# Exploring a nanobody's interface with a SprT-like protein

The target is a SprT-like domain-containing protein from Acidobacteriota.

Target sequence: MTKAALKHHRQRVRRALEYVKKRLKLDHEFVVVAGEPKEQFGLLDIQRSDRGTEDKKTWIVTFDADLVAGETMQALRRHAFHEMLHALTWPLFDETEAAIRRIPDSRVRQEVLSRALDARENIVYDLERKVGPLAFPHLPWNEP

Starting nanobody, numbered sequentially along the chain: EVQLVESGGGLVQAGGSLRLSCVASGITHNFYNAAWYRQPPGNERDWVATIHYSYTYYADSVKGRFTVSRDNAKNTLYLQMNSLEPEDTATYYCWDKNLNIWGQGTLVTVSS

In silico complex, binder last:
């Protein structure tokens, strides 16, 4: 993928995130970056910046350039909403993960982490399915 | 230590089908963020398919022939492979993003 095409798709992702941010009246700030080919396994992935500031509102959104190139703007907006739900639920998971890290038995720690990740996914999935069509009725909620 | 275990590989004629499975040993785990990779003989590991929540993504070489899915009741990740070609011959690996662990691989051989 050319440098110009990569810049174009980065901007499409940024526009999708800003669309969701504006509609939901959020104040999250995004840094949008292309993912490393072998380490990015989804269309979009959001993570909190770990720069050690007291302001935890800066978010790194990594995108897969080849997958994004194949998506419509409306599909990107749907995916951006999904990632915003992860950002909105992040403070709870952050505290949960911190507690899990203190479990000394590796097998117990991994099992509790797996159950916590399942719960987070279920909440995000449920919110996306129920709130997405209400907040963004024109997005393609019934398509993969 | 938790491990991913793939199964369902084997020898199949061109045009045939196989279904691969992946489970997390020793724990109950749902595969919300997971992927399949393959390593053809003498080559690097290539991405095949990803499942991310309710979304699925495929490499161009397998799109329309392969389907990734999960079954939460069985805590299993699947890769359904149809219309297999000799070029699909590889060791197939599952990877779980949330646990950040790889499986040991299962060999698929597609004969002419």
């Amino acid at each position: 993928m050319t440098k110009a095409a990569l810049k174009h798709h980065r901007q499409r992702v940024r526009r999708a995130l800003e669309y969701v941010k504006k509609r939901l009246k959020l104040d999250h700030e995004f840094v949008v970056v292309a993912g490393e080919p072998k380490e990015q396994f989804g269309l979009l992935d959001i993570q909190r910046s770990d720069r050690g500031t007291e302001d935890k509102k800066t978010w790194i959104v990594t995108f897969d350039a080849d997958l994004v190139a194949g998506e419509t703007m409306q599909a990107l907006r749907r995916h951006a909403f999904h990632e915003m739900l992860h950002a909105l639920t992040w403070p709870l998971f952050d505290e949960t993960e911190a507690a899990i890290r203190r479990i000394p038995d590796s097998r117990v720690r991994q099992e509790v982490l797996s159950r916590a990740l399942d719960a987070r996914e279920n909440i995000v999935y449920d919110l996306e399915r129920k709130v997405g069509p209400l907040a963004f009725p024109h997005l393609p909620w019934n398509e993969p | 230590e938790v491990q991913l275990v793939e199964s369902g590989g084997g020898l199949v004629q061109a045009g045939g089908s196989l279904r691969l499975s992946c489970v997390a040993s020793g724990i109950t785990h749902n595969f919300y963020n997971a992927a399949w990779y393959r390593q053809p003989p003498g080559n690097e590991r290539d991405w095949v398919a990803t499942i991310h929540y309710s979304y699925t993504y495929y490499a161009d070489s397998v799109k329309g022939r392969f389907t990734v899915s999960r079954d939460n009741a069985k805590n299993t990740l699947y890769l359904q492979m149809n219309s297999l070609e000799p070029e699909d011959t590889a060791t197939y690996y599952c990877w779980d993003k949330n646990l950040n662990i790889w499986g040991q691989g299962t060999l698929v051989t597609v004969s002419s």

Every structure and binding effect here is a computed prediction, not a measurement.

## 1. Y57F and K97R

Q: Is the Y57F/K97R design predicted to bind more tightly or more loosely than our reference, the starting nanobody?

A: More loosely. In the reference, the binder's Y57 in CDR2 rests against target G42, L43 and L67, while K97 in CDR3 forms a salt bridge with target D45. Phenylalanine drops the hydroxyl, and arginine keeps the charge in a bulkier form. Conservative as these replacements are, the design has no reliable modelled pose, and either could be responsible.

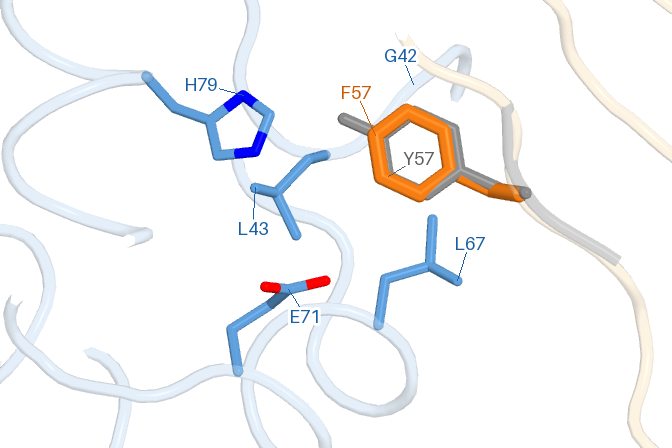
Y57F near target G42, L43 and L67, with the old side chain gray, the new one orange and target residues blue. In every panel, a dashed line is a polar contact in that particular model; the discussion ignores those that don't recur across predictions.

## 2. H29N and N98L

Q: After H29N and N98L, should the nanobody bind more or less avidly?

A: Less avidly, the prediction suggests. The binder's H29 in CDR1 hydrogen-bonds to target S114, and N98 in CDR3 lies against target L117. Asparagine may not reach as histidine does, while leucine suits a greasy neighbor but gives up a polar tip. The binding pose becomes uncertain, so these remain guesses.

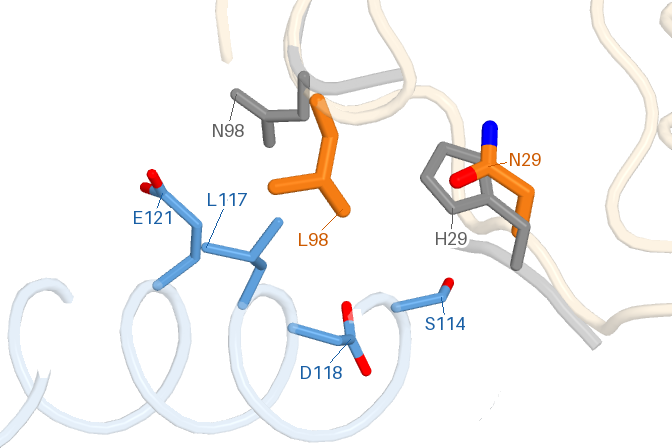
H29N and N98L with target S114, L117, D118 and E121.

## 3. N30R and K97M

Q: Is the N30R/K97M design worth synthesizing for tighter binding?

A: No, it is predicted to bind worse. The binder's N30 in CDR1 touches and hydrogen-bonds to target D118. Arginine could in principle pair with that acid, but methionine at binder position 97 cannot keep the salt bridge to target D45. No dependable pose emerges to show which change matters.

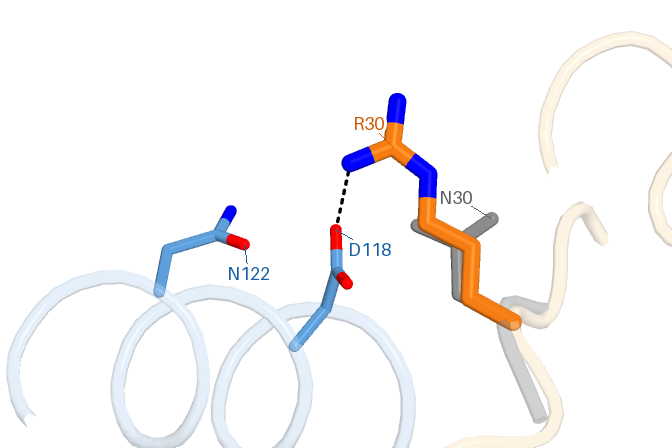
N30R beside target D118 and N122.

## 4. Y32R and S54L

Q: Does the Y32R/S54L design lose or gain predicted affinity?

A: It loses affinity. The binder's Y32 in CDR1 lies across target D118, E121 and N122, hydrogen-bonding to the last, while S54 in CDR2 only grazes target Y125. Arginine suits the acids in charge but lacks tyrosine's ring, and leucine needs more room than serine. With the complex unresolved, the cause stays open.

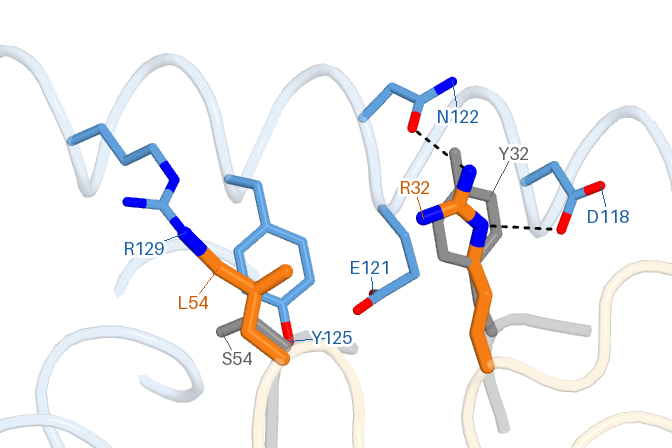
Y32R and S54L with target D118, E121, N122 and Y125.

## 5. H29N and Y55R

Q: Does the H29N/Y55R design retain, exceed or fall short of the reference's predicted binding?

A: It falls short. The binder's Y55 in CDR2 nestles against target R78, H79 and P144 and hydrogen-bonds to R78 and E128. An arginine here might be repelled by target R78, and H29N again puts the bond to target S114 at risk. The pose is too uncertain to check either idea.

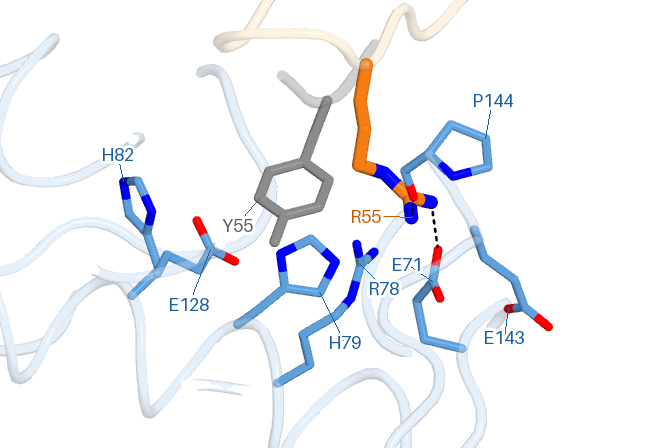
Y55R among target R78, H79, E128 and P144.

## 6. G26A and H29Y

Q: Is the G26A/H29Y design expected to bind more tightly or more loosely?

A: More loosely, unfortunately. The binder's G26 in CDR1 just brushes target R107. Alanine restricts the backbone there, while tyrosine puts a longer ring where binder H29 meets target S114. Again there is no trustworthy pose. All three designs replacing H29 fare worse, though each carries a second replacement.

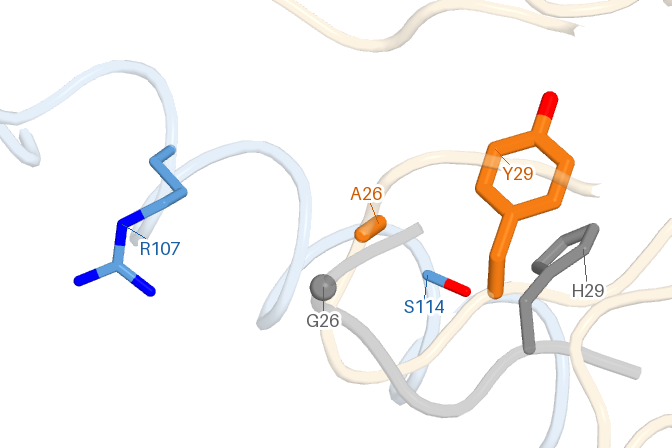
G26A and H29Y near target R107 and S114.

## 7. G26T and T50S

Q: After G26T and T50S, is binding predicted to be more or less avid?

A: Apparently neither; it looks about unchanged. Binder position 26 goes from brushing target R107 to having no consistent partner. In CDR2, S50 leans on target F41 just as threonine does, suggesting that the extra methyl group is dispensable. The starting nanobody remains the reference.

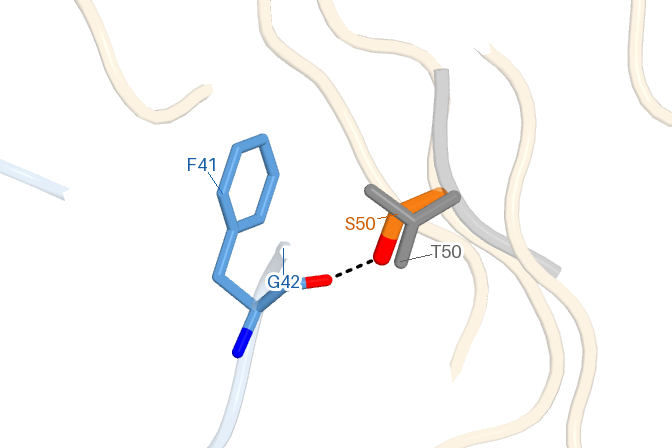
T50S next to target F41 and G42.

## 8. Y55W

Q: Is the Y55W design worth making if the goal is tighter binding?

A: Yes, it is predicted to bind far better, and it becomes the reference. The binder's W55 gives up tyrosine's hydrogen bonds to target R78 and E128, but stays against R78, H79 and P144, reaches H82 and hydrogen-bonds to H79. The broader indole ring probably fills this histidine-lined site better.

Elsewhere, binder H52 meets target F41 and binder N98 bonds to target E121, while target D118 loses a hydrogen bond from binder N30 and its contact with binder Y32.

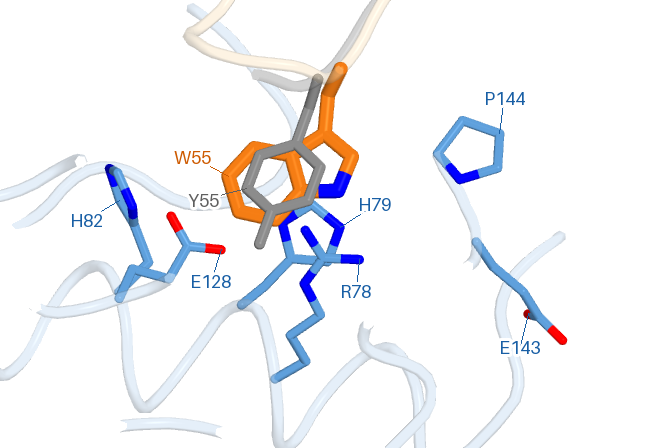
Y55W with target R78, H79, H82 and P144.

## 9. Y57M

Q: Does Y57M lose or gain predicted affinity relative to the new reference?

A: It loses a great deal, and no credible pose remains. Methionine is hydrophobic, but it is flexible and lacks both ring and hydroxyl. The target's G42, L43 and L67 patch seems to need more from the binder than greasiness alone.

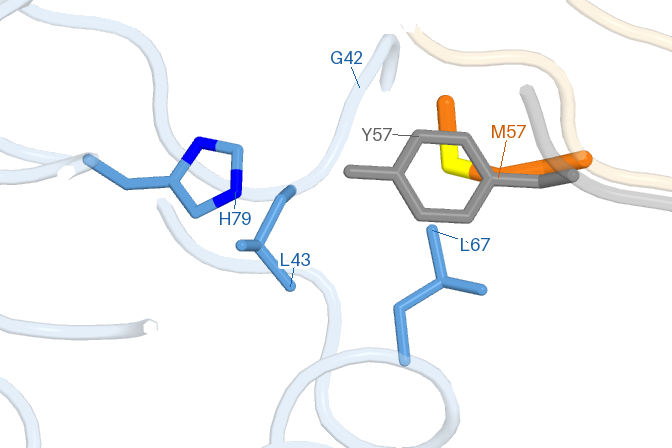
Y57M near target G42, L43 and L67.

## 10. Y32H and H52Y

Q: Does the Y32H/H52Y design retain, exceed or fall short of the reference's modelled binding?

A: It falls short. The binder's H32 keeps tyrosine's contact with target E121 and hydrogen bond to N122, but now rests on Y125 in place of N122. In CDR2, Y52 extends beyond target F41 to G42, H82 and E83, hydrogen-bonding to E83. Binder Y53 and S54 also gain contacts, while H29 loses its bond to target S114. The added contacts do not explain the decline.

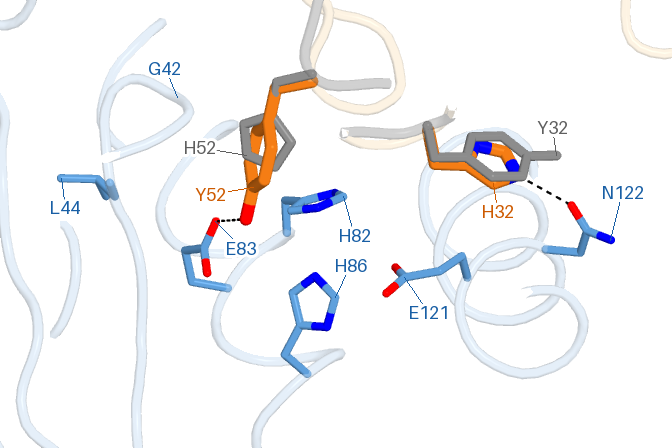
Y32H and H52Y with target H82, E83, E121 and N122.

## 11. Y32H

Q: Is Y32H alone predicted to bind more tightly or more loosely than the reference?

A: More loosely. The binder's H32 stays against target E121 but leaves N122 and hydrogen-bonds to D118. Binder N30 swaps a backbone bond to that acid for a side-chain one, and H29 and H52 gain contacts. However, binder N33 loses its bond to target E121, and binder Y53 leaves target Y125. The smaller ring may unsettle its neighbors in this setting.

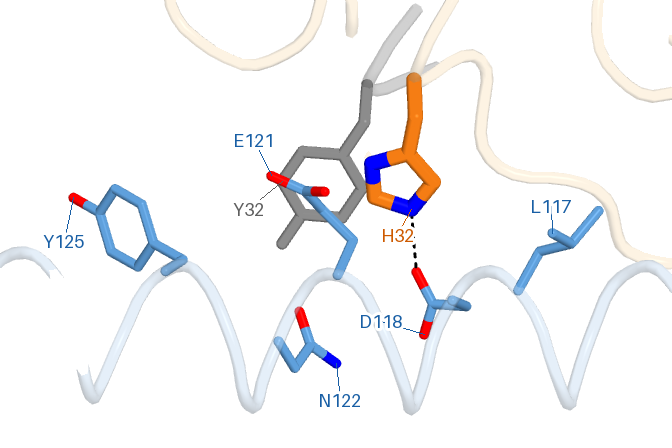
Y32H beside target D118, E121, N122 and Y125.

## 12. T28S and Y32H

Q: After T28S and Y32H, should the nanobody bind more or less avidly?

A: Less avidly, by the prediction. In CDR1, the binder's T28 only skims target S114 and D118, whereas S28 makes a backbone hydrogen bond to S114. Binder H32 again trades target N122 for D118. Despite other gains in CDR1, binder Y53 leaves target Y125 and binder N98 loses its bond to target E121. Trimming the threonine does not rescue Y32H.

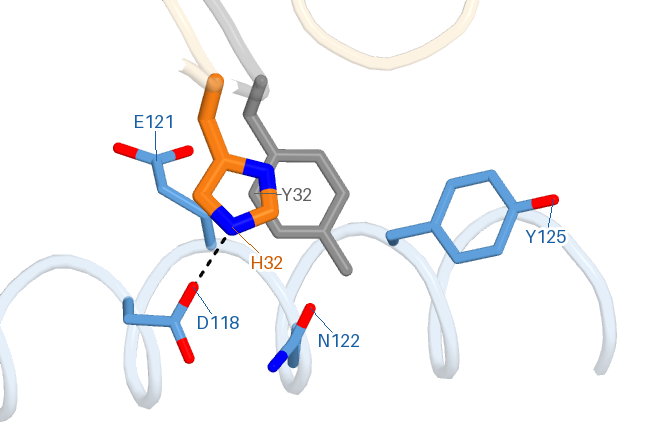
Y32H with target D118, E121 and N122.

## 13. L99Q

Q: Is the L99Q design worth synthesizing for tighter binding?

A: No, it is predicted to bind far worse. The binder's L99 in CDR3 hardly contacts target S114, while Q99 presses against it and hydrogen-bonds to its side chain and backbone. Yet binder H29 loses its own bond to S114, and binder N30 loses contact with target D118. Glutamine may compete with CDR1 for this helix, at a cost that gains at binder S54 and N98 do not repay.

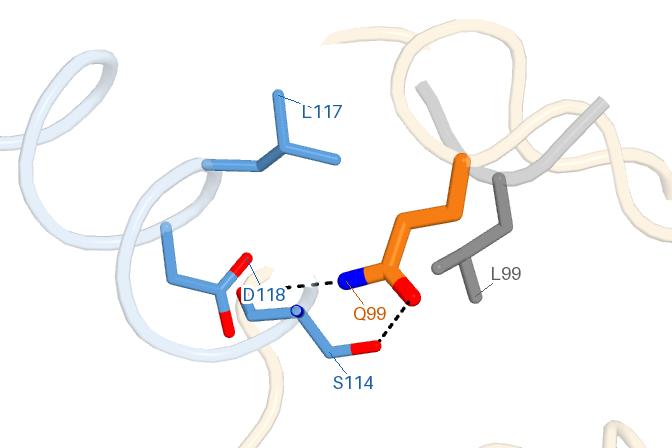
L99Q near target S114, L117 and D118.

## 14. Y32H and Y53S

Q: Does the Y32H/Y53S design lose or gain predicted affinity?

A: It gains affinity and becomes the reference, with W55 retained. The binder's Y53 in CDR2 contacts target H82, E121, V124 and Y125 and hydrogen-bonds to H86 and E121. Serine makes only glancing contact with H82, Y125 and E128. Binder H32 lies against target D118 and E121, and both it and N30 bond to D118.

Since Y32H alone fares worse, Y53S makes the difference in this background. Lost contacts hardly explain a gain, but removing a bulky ring may let the loops settle more comfortably.

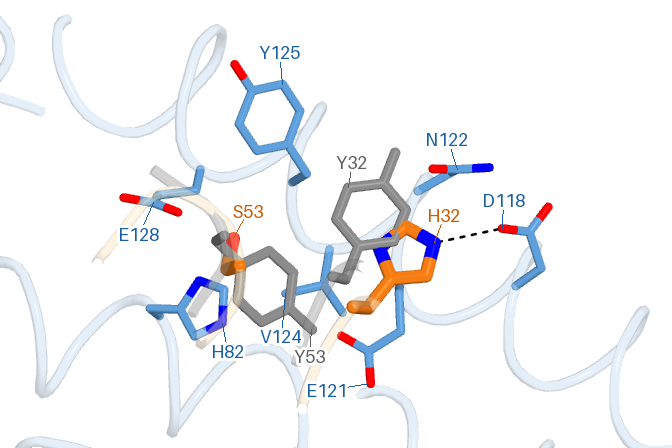
Y32H and Y53S with target H82, D118, E121 and Y125.

## 15. N30K and H52Y

Q: Does the N30K/H52Y design retain, exceed or fall short of the reference's predicted binding?

A: It exceeds it, and both replacements join the reference. The binder's K30 stays against target D118 without asparagine's hydrogen bond; its positive charge may suit the acid, though no salt bridge appears. Binder Y52 keeps histidine's bond to target E83 and also settles against H82 and E83.

Neither replacement is tested alone, so the credit cannot be divided. H52Y is also part of the weaker design 10, and the smaller S53 might now give it room.

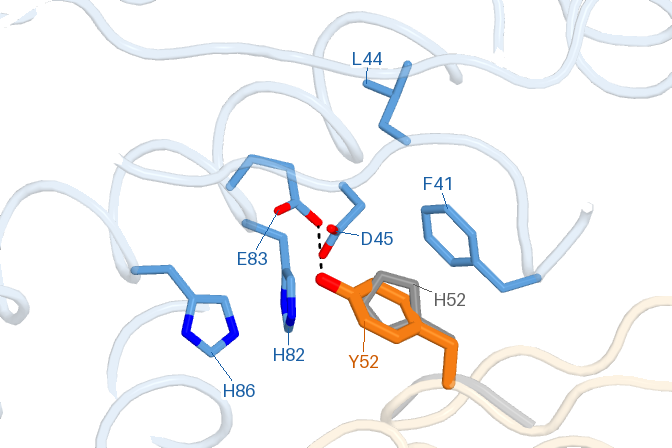
H52Y near target H82, E83 and H86.

## 16. Y57E

Q: Is the Y57E design expected to bind more tightly or more loosely?

A: Far more loosely, with no convincing pose. In this reference, the binder's Y57 covers target G42, L43 and L67 and also hydrogen-bonds to H79. Glutamate removes the ring and brings a charge to a largely nonpolar patch. Together with Y57M, this suggests that tyrosine's shape, and perhaps its hydroxyl, matters here.

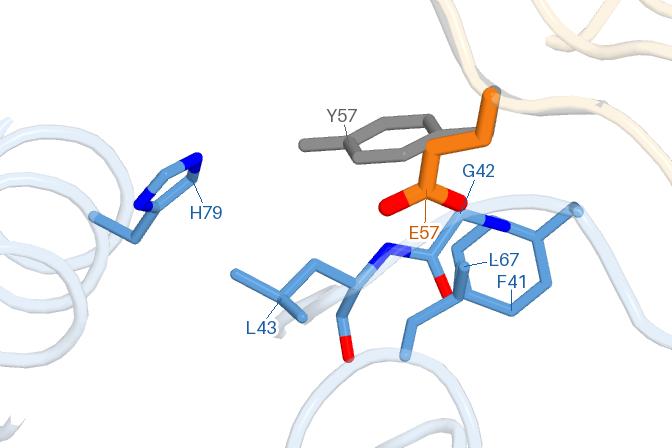
Y57E laid onto the earlier design's pose, near target G42, L43, L67 and H79.

## 17. W95T

Q: After W95T, is the nanobody predicted to bind more or less avidly?

A: Less avidly, it seems. The binder's W95 in CDR3 rests on target F41, and threonine still touches that ring. However, binder Y37 loses its hydrogen bond to the backbone of target Q40, and binder H32 and Y52 no longer lie against target D118 and H82, respectively. Tryptophan's bulk probably helps seat the wider interface, and W95 stays.

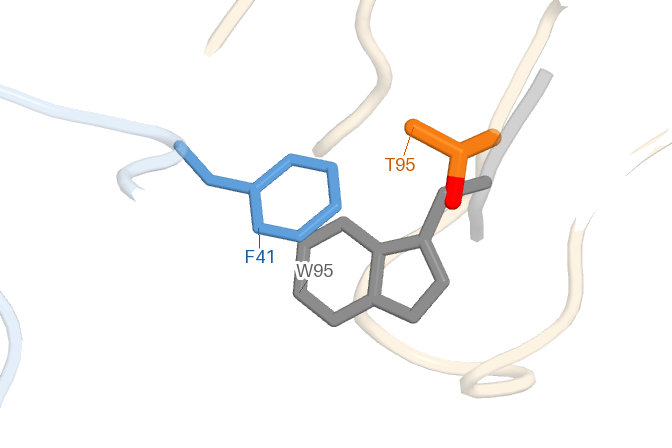
W95T against target F41.

## What this target wants from a binder

The best design is design 15, carrying N30K, Y32H, H52Y, Y53S and Y55W. It is predicted to bind far better than the starting nanobody, with a confidently modelled interface.

Final sequence: EVQLVESGGGLVQAGGSLRLSCVASGITHKFHNAAWYRQPPGNERDWVATIYSSWTYYADSVKGRFTVSRDNAKNTLYLQMNSLEPEDTATYYCWDKNLNIWGQGTLVTVSS

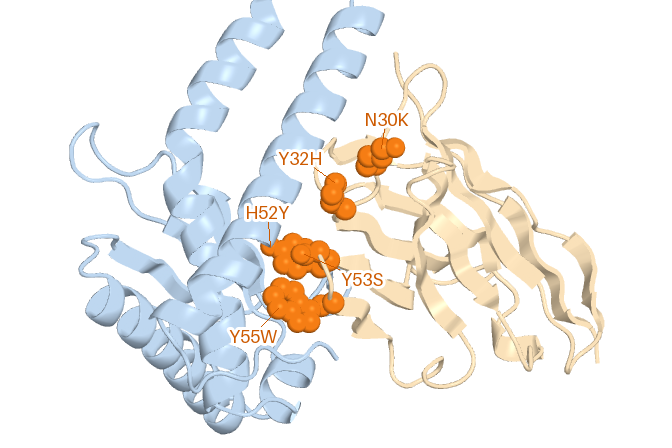
The final complex, with the target pale blue, the binder pale orange and side chains that differ from the start as orange spheres.

The predictions favor large aromatic side chains at three binder positions: W55 against target R78, H79 and H82, Y57 over target G42, L43 and L67, and W95 on target F41. They also favor binder Y52 beside target H82 and E83 and a small serine at position 53, though both are supported only in combination with other replacements.

Along the target helix bearing S114, D118 and E121, the favored binder offers polar partners: H29 for S114, K30 and H32 for D118, and N33 and N98 for E121. H32 does well only in designs that also have S53. Binder K97 keeps its salt bridge to target D45, although it is never replaced alone.

The predictions argue against methionine or glutamate at binder position 57, threonine at 95 and glutamine in place of L99. A new hydrogen bond is no sure gain, especially when neighboring residues lose theirs.